# Mutating a minibinder against a Kurthia GNAT family N-acetyltransferase

Target sequence: MKISQLTTESVEQAARLLNEYRVTFHQPTDLPLARWFVKERLKQDESIVFLAWLGEEAVGFVQLYPIFSTISLKRAYILNDLYVAKEARKYGAATQLIEACYTYAKAHNARFVALETGTENDNAQKLYEKMGFIEETDVMHLIKYFDEHESPSPNVVIKT

Starting binder, 63 residues: QEREVRARARVVLRRGGRATILFELYNERDEYFGDGTVETPDAELPSFDYLAAAAEVLARVLQ

This is the structural model for those sequences.
């Protein structure tokens, strides 16, 4: 299985996988928005994405979001998304994607790679433990949600 | 011959006093065939010319 970092030439494959990933979280399919999201993160250098390939087909991805450790004065990363298509799950794609994240983080002198996973996701928890992640038990995760307003979605018709 | 293209517009980003608008393009059979973005100052959103912007995106897609 081949692992490569996202480039402008692979945006379409990343967008398709991201769209599939969102559907597993019960989101509607929205390839145009997924494509814009991937393009924008790449354009602004706001994420690092690795793709897993089975032959010429992109079959999985991982996305890191940069953060910083103020205490250590170093870069760090959140492994925010990890997805492998069903047909590729028996080829070790998730492990190789995580290893690519470690290689990247080490090359950038990062303090850590951190993630959050569901408390009922036993398979993911076992994988992360095997990959060297350690559970933090002495912290609380607190979140403040802000209100969202539904934006208008006008349609226009162009006659050609 | 006249053809119709439907464009759906969404504001996807507001940053630095500017807005990014994503256009999705659909043919007469309501099949998606392309997309693109246009940026405009936030202050100009209430009077934004969605038809002109959609036409610009269409031109880019058909190149």
């Amino acid at each position: 299985m081949k692992i490569s970092q996202l480039t402008t030439e692979s945006v379409e494959q990343a967008a398709r996988l991201l769209n599939e990933y969102r559907v597993t979280f019960h989101q509607p399919t929205d390839l145009p928005l997924a494509r814009w999201f991937v393009k924008e993160r790449l354009k602004q250098d706001e994420s690092i994405v690795f793709l897993a390939w089975l032959g010429e087909e992109a079959v999985g991805f991982v996305q890191l979001y940069p953060i910083f450790s103020t205490i250590s004065l170093k870069r760090a990363y959140i492994l925010n998304d990890l997805y492998v298509a069903k047909e590729a799950r028996k080829y070790g794609a998730a492990t190789q994607l995580i290893e690519a994240c470690y290689t990247y983080a080490k090359a950038h002198n990062a303090r850590f790679v951190a993630l959050e996973t569901g408390t009922e996701n036993d398979n993911a928890q076992k994988l992360y433990e095997k990959m060297g992640f350690i559970e933090e038990t002495d912290v609380m995760h607190l979140i403040k949600y802000f209100d969202e307003h539904e934006s208008p979605s006008p349609n226009v018709v162009i006659k050609t | 011959q006249e053809r119709e293209v439907r464009a759906r517009a969404r504001v996807v980003l507001r940053r630095g006093g500017r807005a990014t608008i994503l256009f999705e393009l659909y043919n007469e059979r309501d099949e998606y065939f392309g997309d693109g973005t246009v940026e405009t100052p936030d202050a100009e959103l209430p009077s934004f010319d969605y038809l002109a912007a959609a036409a610009e995106v269409l031109a880019r897609v058909l190149q």

The site on this acetyltransferase had two parts. The binder's first strand paired with the target's C-terminal segment, with backbone hydrogen bonds from binder R3, V5, A7 and A9 to target T160, I158, V156 and P154, respectively. The binder's helix covered target P154 and I158. On a helical patch of the target, P32, L33 and W36 met the binder's sheet, bordered by charged target residues D30, R35 and E40.

All structures and outcomes here were computed predictions, untested by experiment. Each variant was made from the incumbent, the best design so far. Mutations always refer to the binder.

## Variant 1

Y32->K/D35->Q/A55->N was predicted to weaken binding greatly. Binder Y32 and D35 had rested against target P32, with D35 also forming a salt bridge to target R35. The variant could not be placed reliably. Removing an acid and adding a lysine near that arginine may have spoiled the charge match.

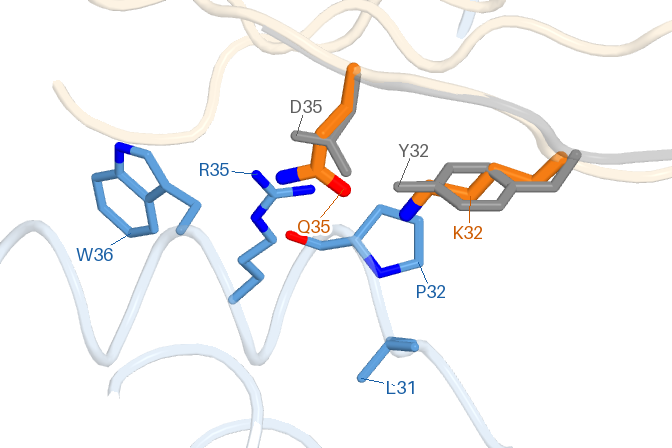
Y32->K/D35->Q overlaid on the earlier pose, with old side chains gray, new ones orange, and target L31, P32, R35 and W36 blue. The close-ups each come from a single predicted structure, whose polar contacts are dashed; some don't hold up in repeat predictions, and the text doesn't count them.

## Variant 2

E4->Q/R8->K/E39->F/A54->S was a much poorer predicted binder, with no dependable binding mode. Binder E4 had lain across target V157 and K159, and A54 against target I158. A polar serine may have suited that isoleucine badly, though its effect was not isolated.

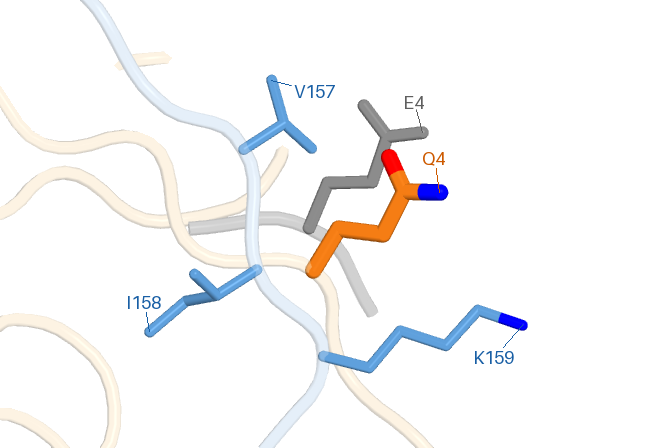
E4->Q beside target V157, I158 and K159.

## Variant 3

R6->W/R10->D/L22->I was predicted to impair binding severely, and its placement was uncertain. Binder R6 had hydrogen-bonded to target N155, and L22 had sat against target P32, L33 and W36. Binder R10 had paired with target D30, so reversing its charge plausibly turned attraction into repulsion.

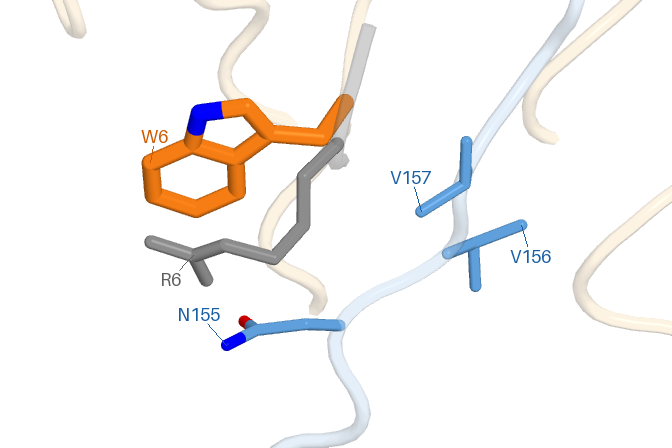
R6->W beside target N155, V156 and V157.

## Variant 4

A7->I/R10->I/R15->Y was a poorer predicted binder. Binder I7 and I10 found nonpolar contacts on target V156 and L33, but the salt bridges of R10 and R15 disappeared, as did backbone pairing at binder positions 3, 5 and 7. A new bridge from binder R8 to target D30 apparently could not make up for these losses.

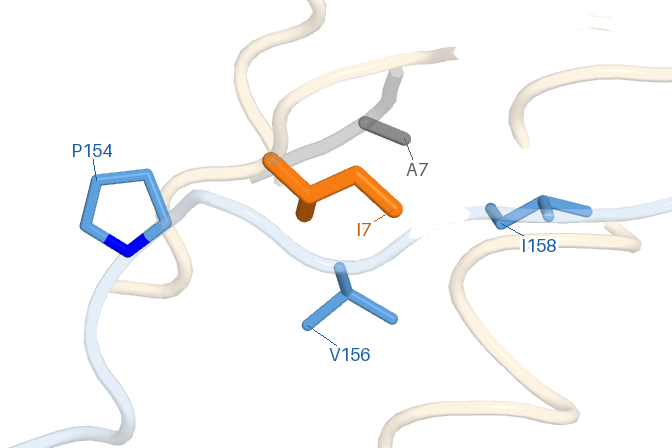
A7->I with target P154, V156 and I158.

## Variant 5

Q1->S/R8->N/L13->D was predicted to strengthen binding and became the incumbent. Binder R8 had only grazed the target, whereas the shorter N8 hydrogen-bonded to the backbone and side chain of target S153, a possible source of the gain. Binder D13 kept the leucine's contact with target W36, despite bringing a like charge near target E40. Binder S1 made no lasting contact.

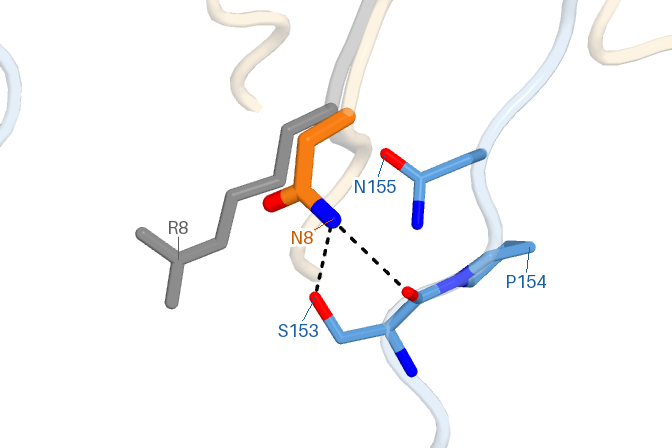
R8->N with target S153, P154 and N155.

## Variant 6

V5->P/D13->H/R15->P/E24->Q was predicted to weaken binding sharply. No reliable complex emerged. Binder V5 had paired with the backbone of target I158. Proline lacks an amide hydrogen and fits strands poorly, so two prolines in the first strand probably disrupted its pairing.

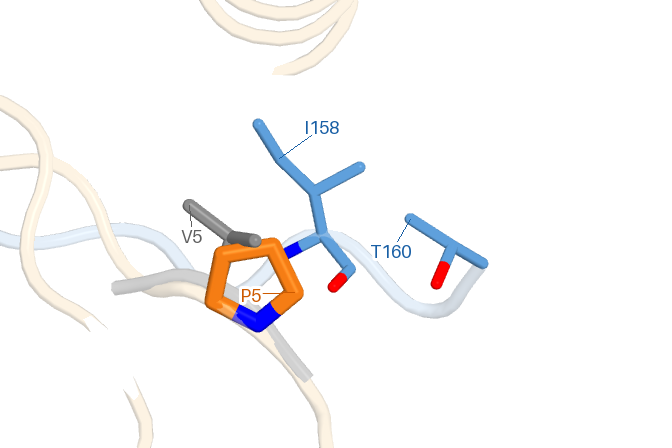
V5->P overlaid on the earlier pose, near target I158 and T160.

## Variant 7

A9->L/E24->D/Y32->K/D35->N gave a far poorer predicted binder. Binder L9 kept its backbone bonds but shifted its packing from target P154 to V156, while binder D24 and K32 scarcely reached target P32. Target R35 lost both its hydrogen bond from binder Y32 and its salt bridge from binder D35. As in variant 1, this suggested that the pair mattered.

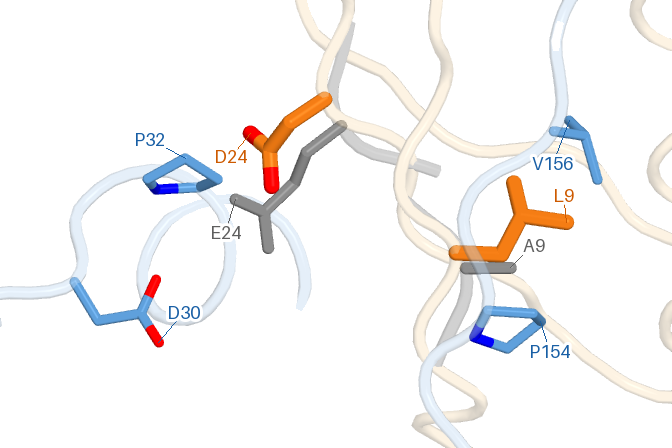
A9->L/E24->D with target D30, P32, P154 and V156.

## Variant 8

V5->Y/V12->Y/L51->F was predicted to impair binding heavily, leaving no trustworthy pose. Binder V5 and L51 had flanked target I158, and V12 had met target L33 and W36. Aromatic rings may have been too bulky for these spaces.

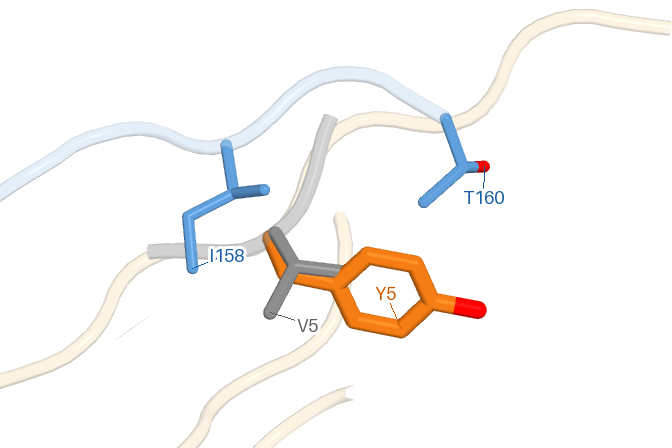
V5->Y near target I158 and T160.

## Variant 9

E2->D/R3->K/A7->S/V12->T was a much poorer predicted binder. The mutated positions largely kept their contacts, but binder R6 and N8 lost hydrogen bonds to target N155 and S153. Hydroxyls beside nonpolar target V156, L33 and W36 may have been costly, though the contacts did not readily explain so large a drop.

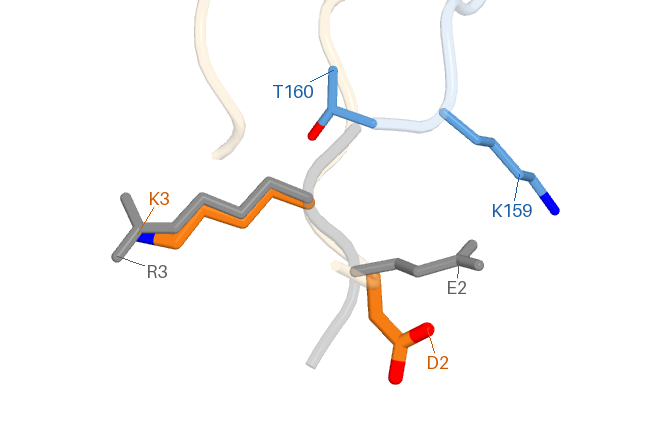
E2->D/R3->K beside target K159 and T160.

## Variant 10

R3->E/R6->I/A9->H left predicted binding about the same and was not kept. Binder E3 held target T160 through its backbone, as arginine had, which may explain the tolerance for charge reversal. Binder I6 touched target N155 without the former hydrogen bond, and H9 stayed paired with target P154. Binder N8 lost its bonds to target S153, suggesting that they were not essential.

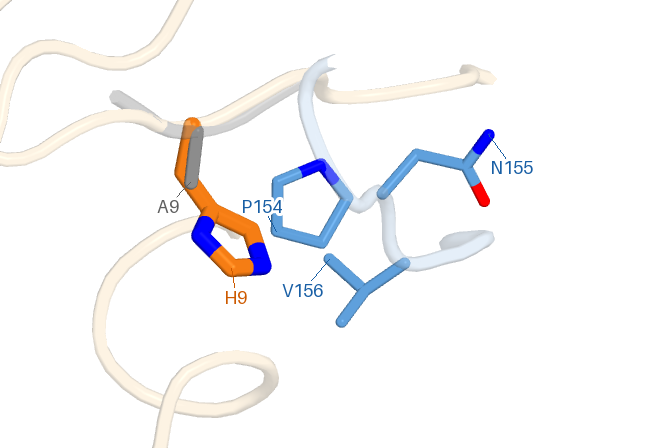
A9->H with target P154, N155 and V156.

## Variant 11

E2->Q/R3->Q/L22->Y/L51->W was predicted to weaken binding drastically, and the complex was poorly defined. Binder L22 had fitted against target P32 and L33, and L51 against target I158. Since position 3 had already tolerated a change, crowding by the two large rings seemed the likelier cause.

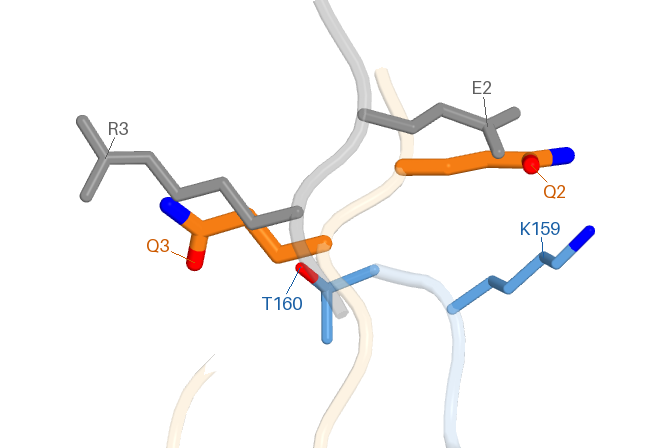
E2->Q/R3->Q overlaid on the earlier pose, beside target K159 and T160.

## Variant 12

R6->Y/V12->M/L22->V made a far poorer predicted binder, with no convincing placement. Binder V12 and L22 had shared target L33, so lengthening one and shortening the other may have spoiled the fit, although both stayed hydrophobic. Replacing binder R6, next to target N155, could also have contributed.

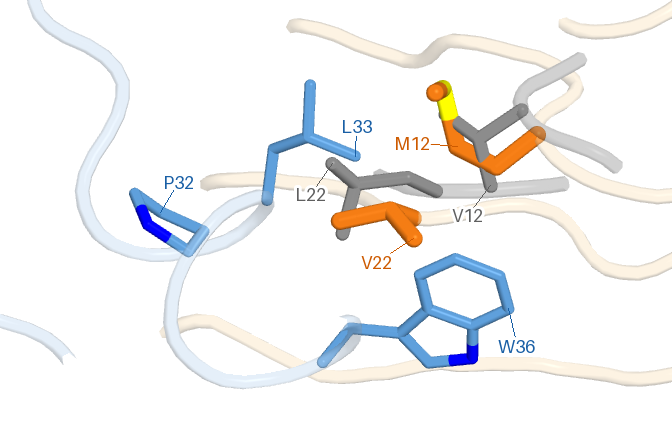
V12->M/L22->V with target P32, L33 and W36.

## Variant 13

A7->R/A9->I/A55->I was predicted to impair binding. Binder I9 lay against target P154 and V156, and I55 reached target I158 more fully than alanine had. However, backbone bonds vanished at binder positions 3, 7 and 9. Extra side-chain packing again seemed a poor trade for strand pairing.

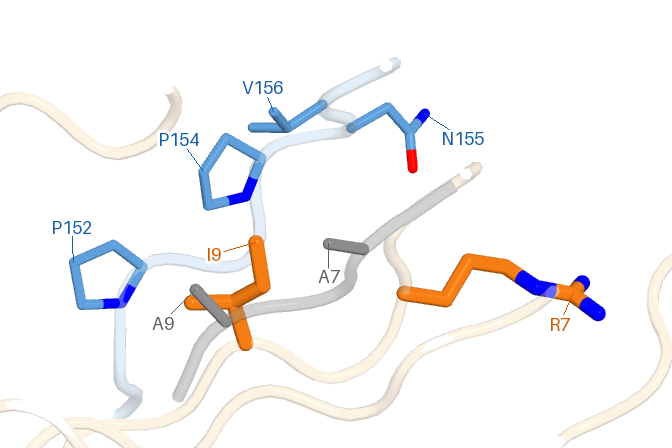
A7->R/A9->I with target P152, P154, N155 and V156.

## Variant 14

E2->Q/R6->L/R10->L/R15->H was predicted to weaken binding. Binder L6 still touched target N155, whose hydrogen bond now came from binder N8. The salt bridges from binder R10 and R15 to target D30 and E46 were gone, along with the hydrogen bonds to target S153. Together, these polar losses probably explained the decline.

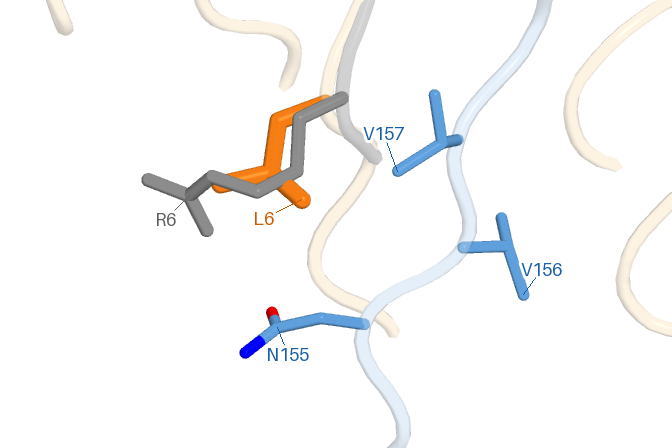
R6->L beside target N155, V156 and V157.

## Variant 15

With E4->R/A7->P/A54->L, the design was a much poorer predicted binder. Binder position 4 lost target V157 and K159, and position 54 lost target I158. Backbone pairing failed at binder positions 3, 5 and 7, consistent with proline interrupting the strand.

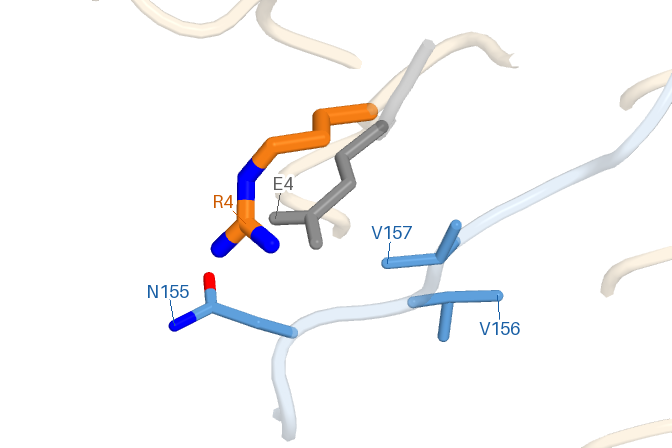
E4->R near target N155, V156 and V157, with the old binder overlaid on the new pose.

## Variant 16

E4->M/A7->Y/R10->S was predicted to impair binding greatly. Binder M4 kept target V157 but not K159, and S10 offered no bridge to target D30. Binder Y7 leaned on target P154 and V156, while positions 7 and 9 lost their backbone pairing. The ring may have wedged the strands apart.

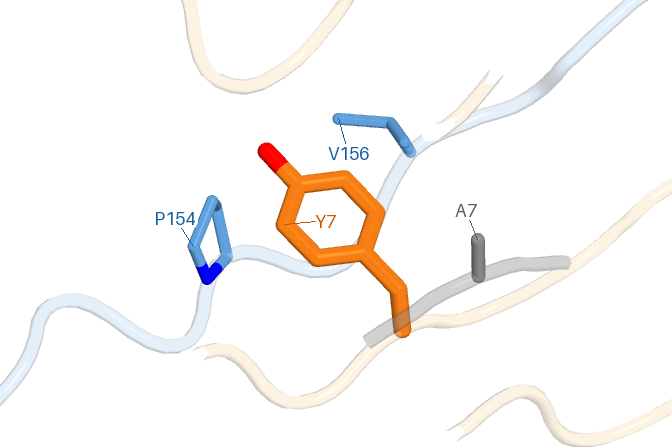
A7->Y with target P154 and V156.

## Variant 17

N8->R/V12->I/D35->E/A55->R made little difference to predicted binding, so the incumbent stayed. Binder I12 preserved contact with target L33 and W36, and E35 preserved the salt bridge to target R35, as expected of similar side chains. Binder R8 exchanged hydrogen bonds to target S153 for packing against target N155, and R55 settled against target I158. Gains and losses may have cancelled.

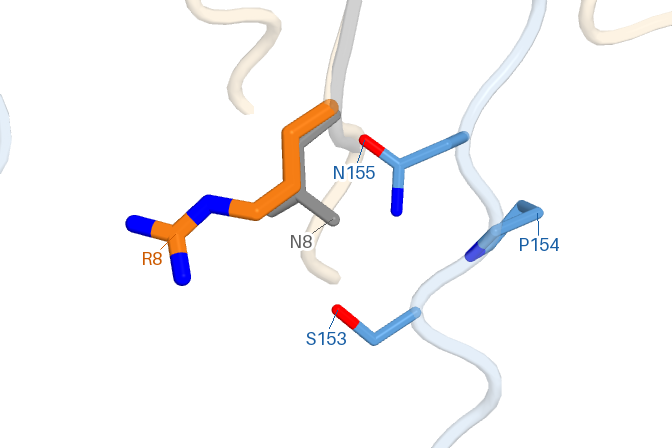
N8->R with target S153, P154 and N155.

## Variant 18

R15->Y/E24->T/R29->D/D42->E was predicted to improve binding and became the incumbent. Binder T24 kept contact with target P32 while removing a negative charge near target D30. Binder Y15 gave up contact with target Q44 and a bridge to target E46, but also removed a positive charge near target R41. Binder positions 29 and 42 had no consistent contacts before or after. Relief of repulsion was a plausible explanation, though no mutation was isolated and R15->Y had also appeared in the poorer variant 4.

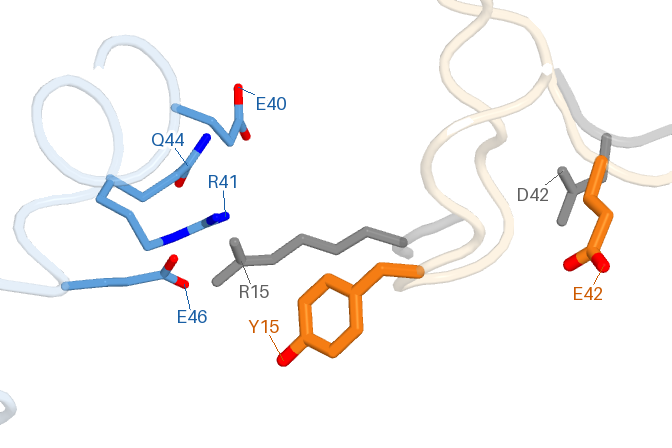
R15->Y/D42->E with target E40, R41, Q44 and E46.

## The final design

Variant 18 was the best overall, a far better predicted binder than the start, with a confidently modelled interface. It carried Q1->S/R8->N/L13->D from variant 5 together with R15->Y/E24->T/R29->D/D42->E.

Final binder: SEREVRANARVVDRYGGRATILFTLYNEDDEYFGDGTVETPEAELPSFDYLAAAAEVLARVLQ

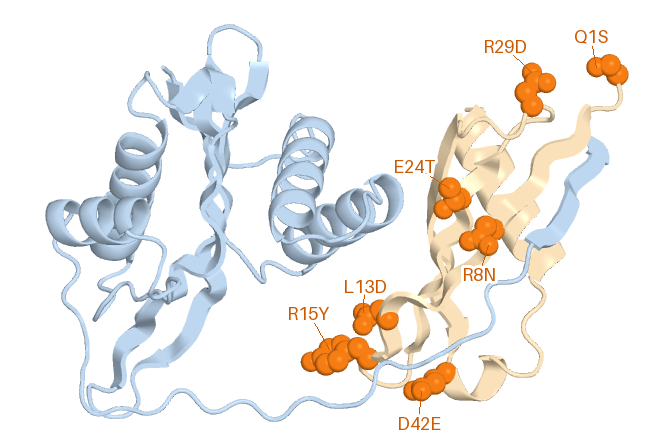
The final complex, with the target pale blue, the binder pale orange and side chains changed from the start shown as orange spheres.

## What the target wants from a binder

Because every variant combined mutations, preferences at single positions remain inferences.

The predictions favored unbroken backbone pairing between binder positions 3, 5, 7 and 9 and the target segment from P154 to T160. Alanine suited position 7: every variant replacing it fared worse, and bulky residues there came with lost pairing. Binder E4 and V5 were also best left alone, whereas positions 3, 6 and 9 tolerated some change. A short amide at position 8 supplied hydrogen bonds to target S153, although comparable designs did without them.

For packing, the predictions favored modest aliphatic side chains: valine or isoleucine at binder position 12 and leucine at 22 against the target's helical patch, and binder A54 and L58 against target I158. Around these, they favored matched charges, with binder R10 facing target D30, neutral threonine at 24 near that same acid, and binder Y32 plus an acid at 35 facing target R35.

The predictions argued against prolines in the pairing strand, aromatic rings at binder positions 5, 7, 12, 22 and 51, and giving up backbone hydrogen bonds or the salt bridges to target D30 and R35 for extra hydrophobic contact.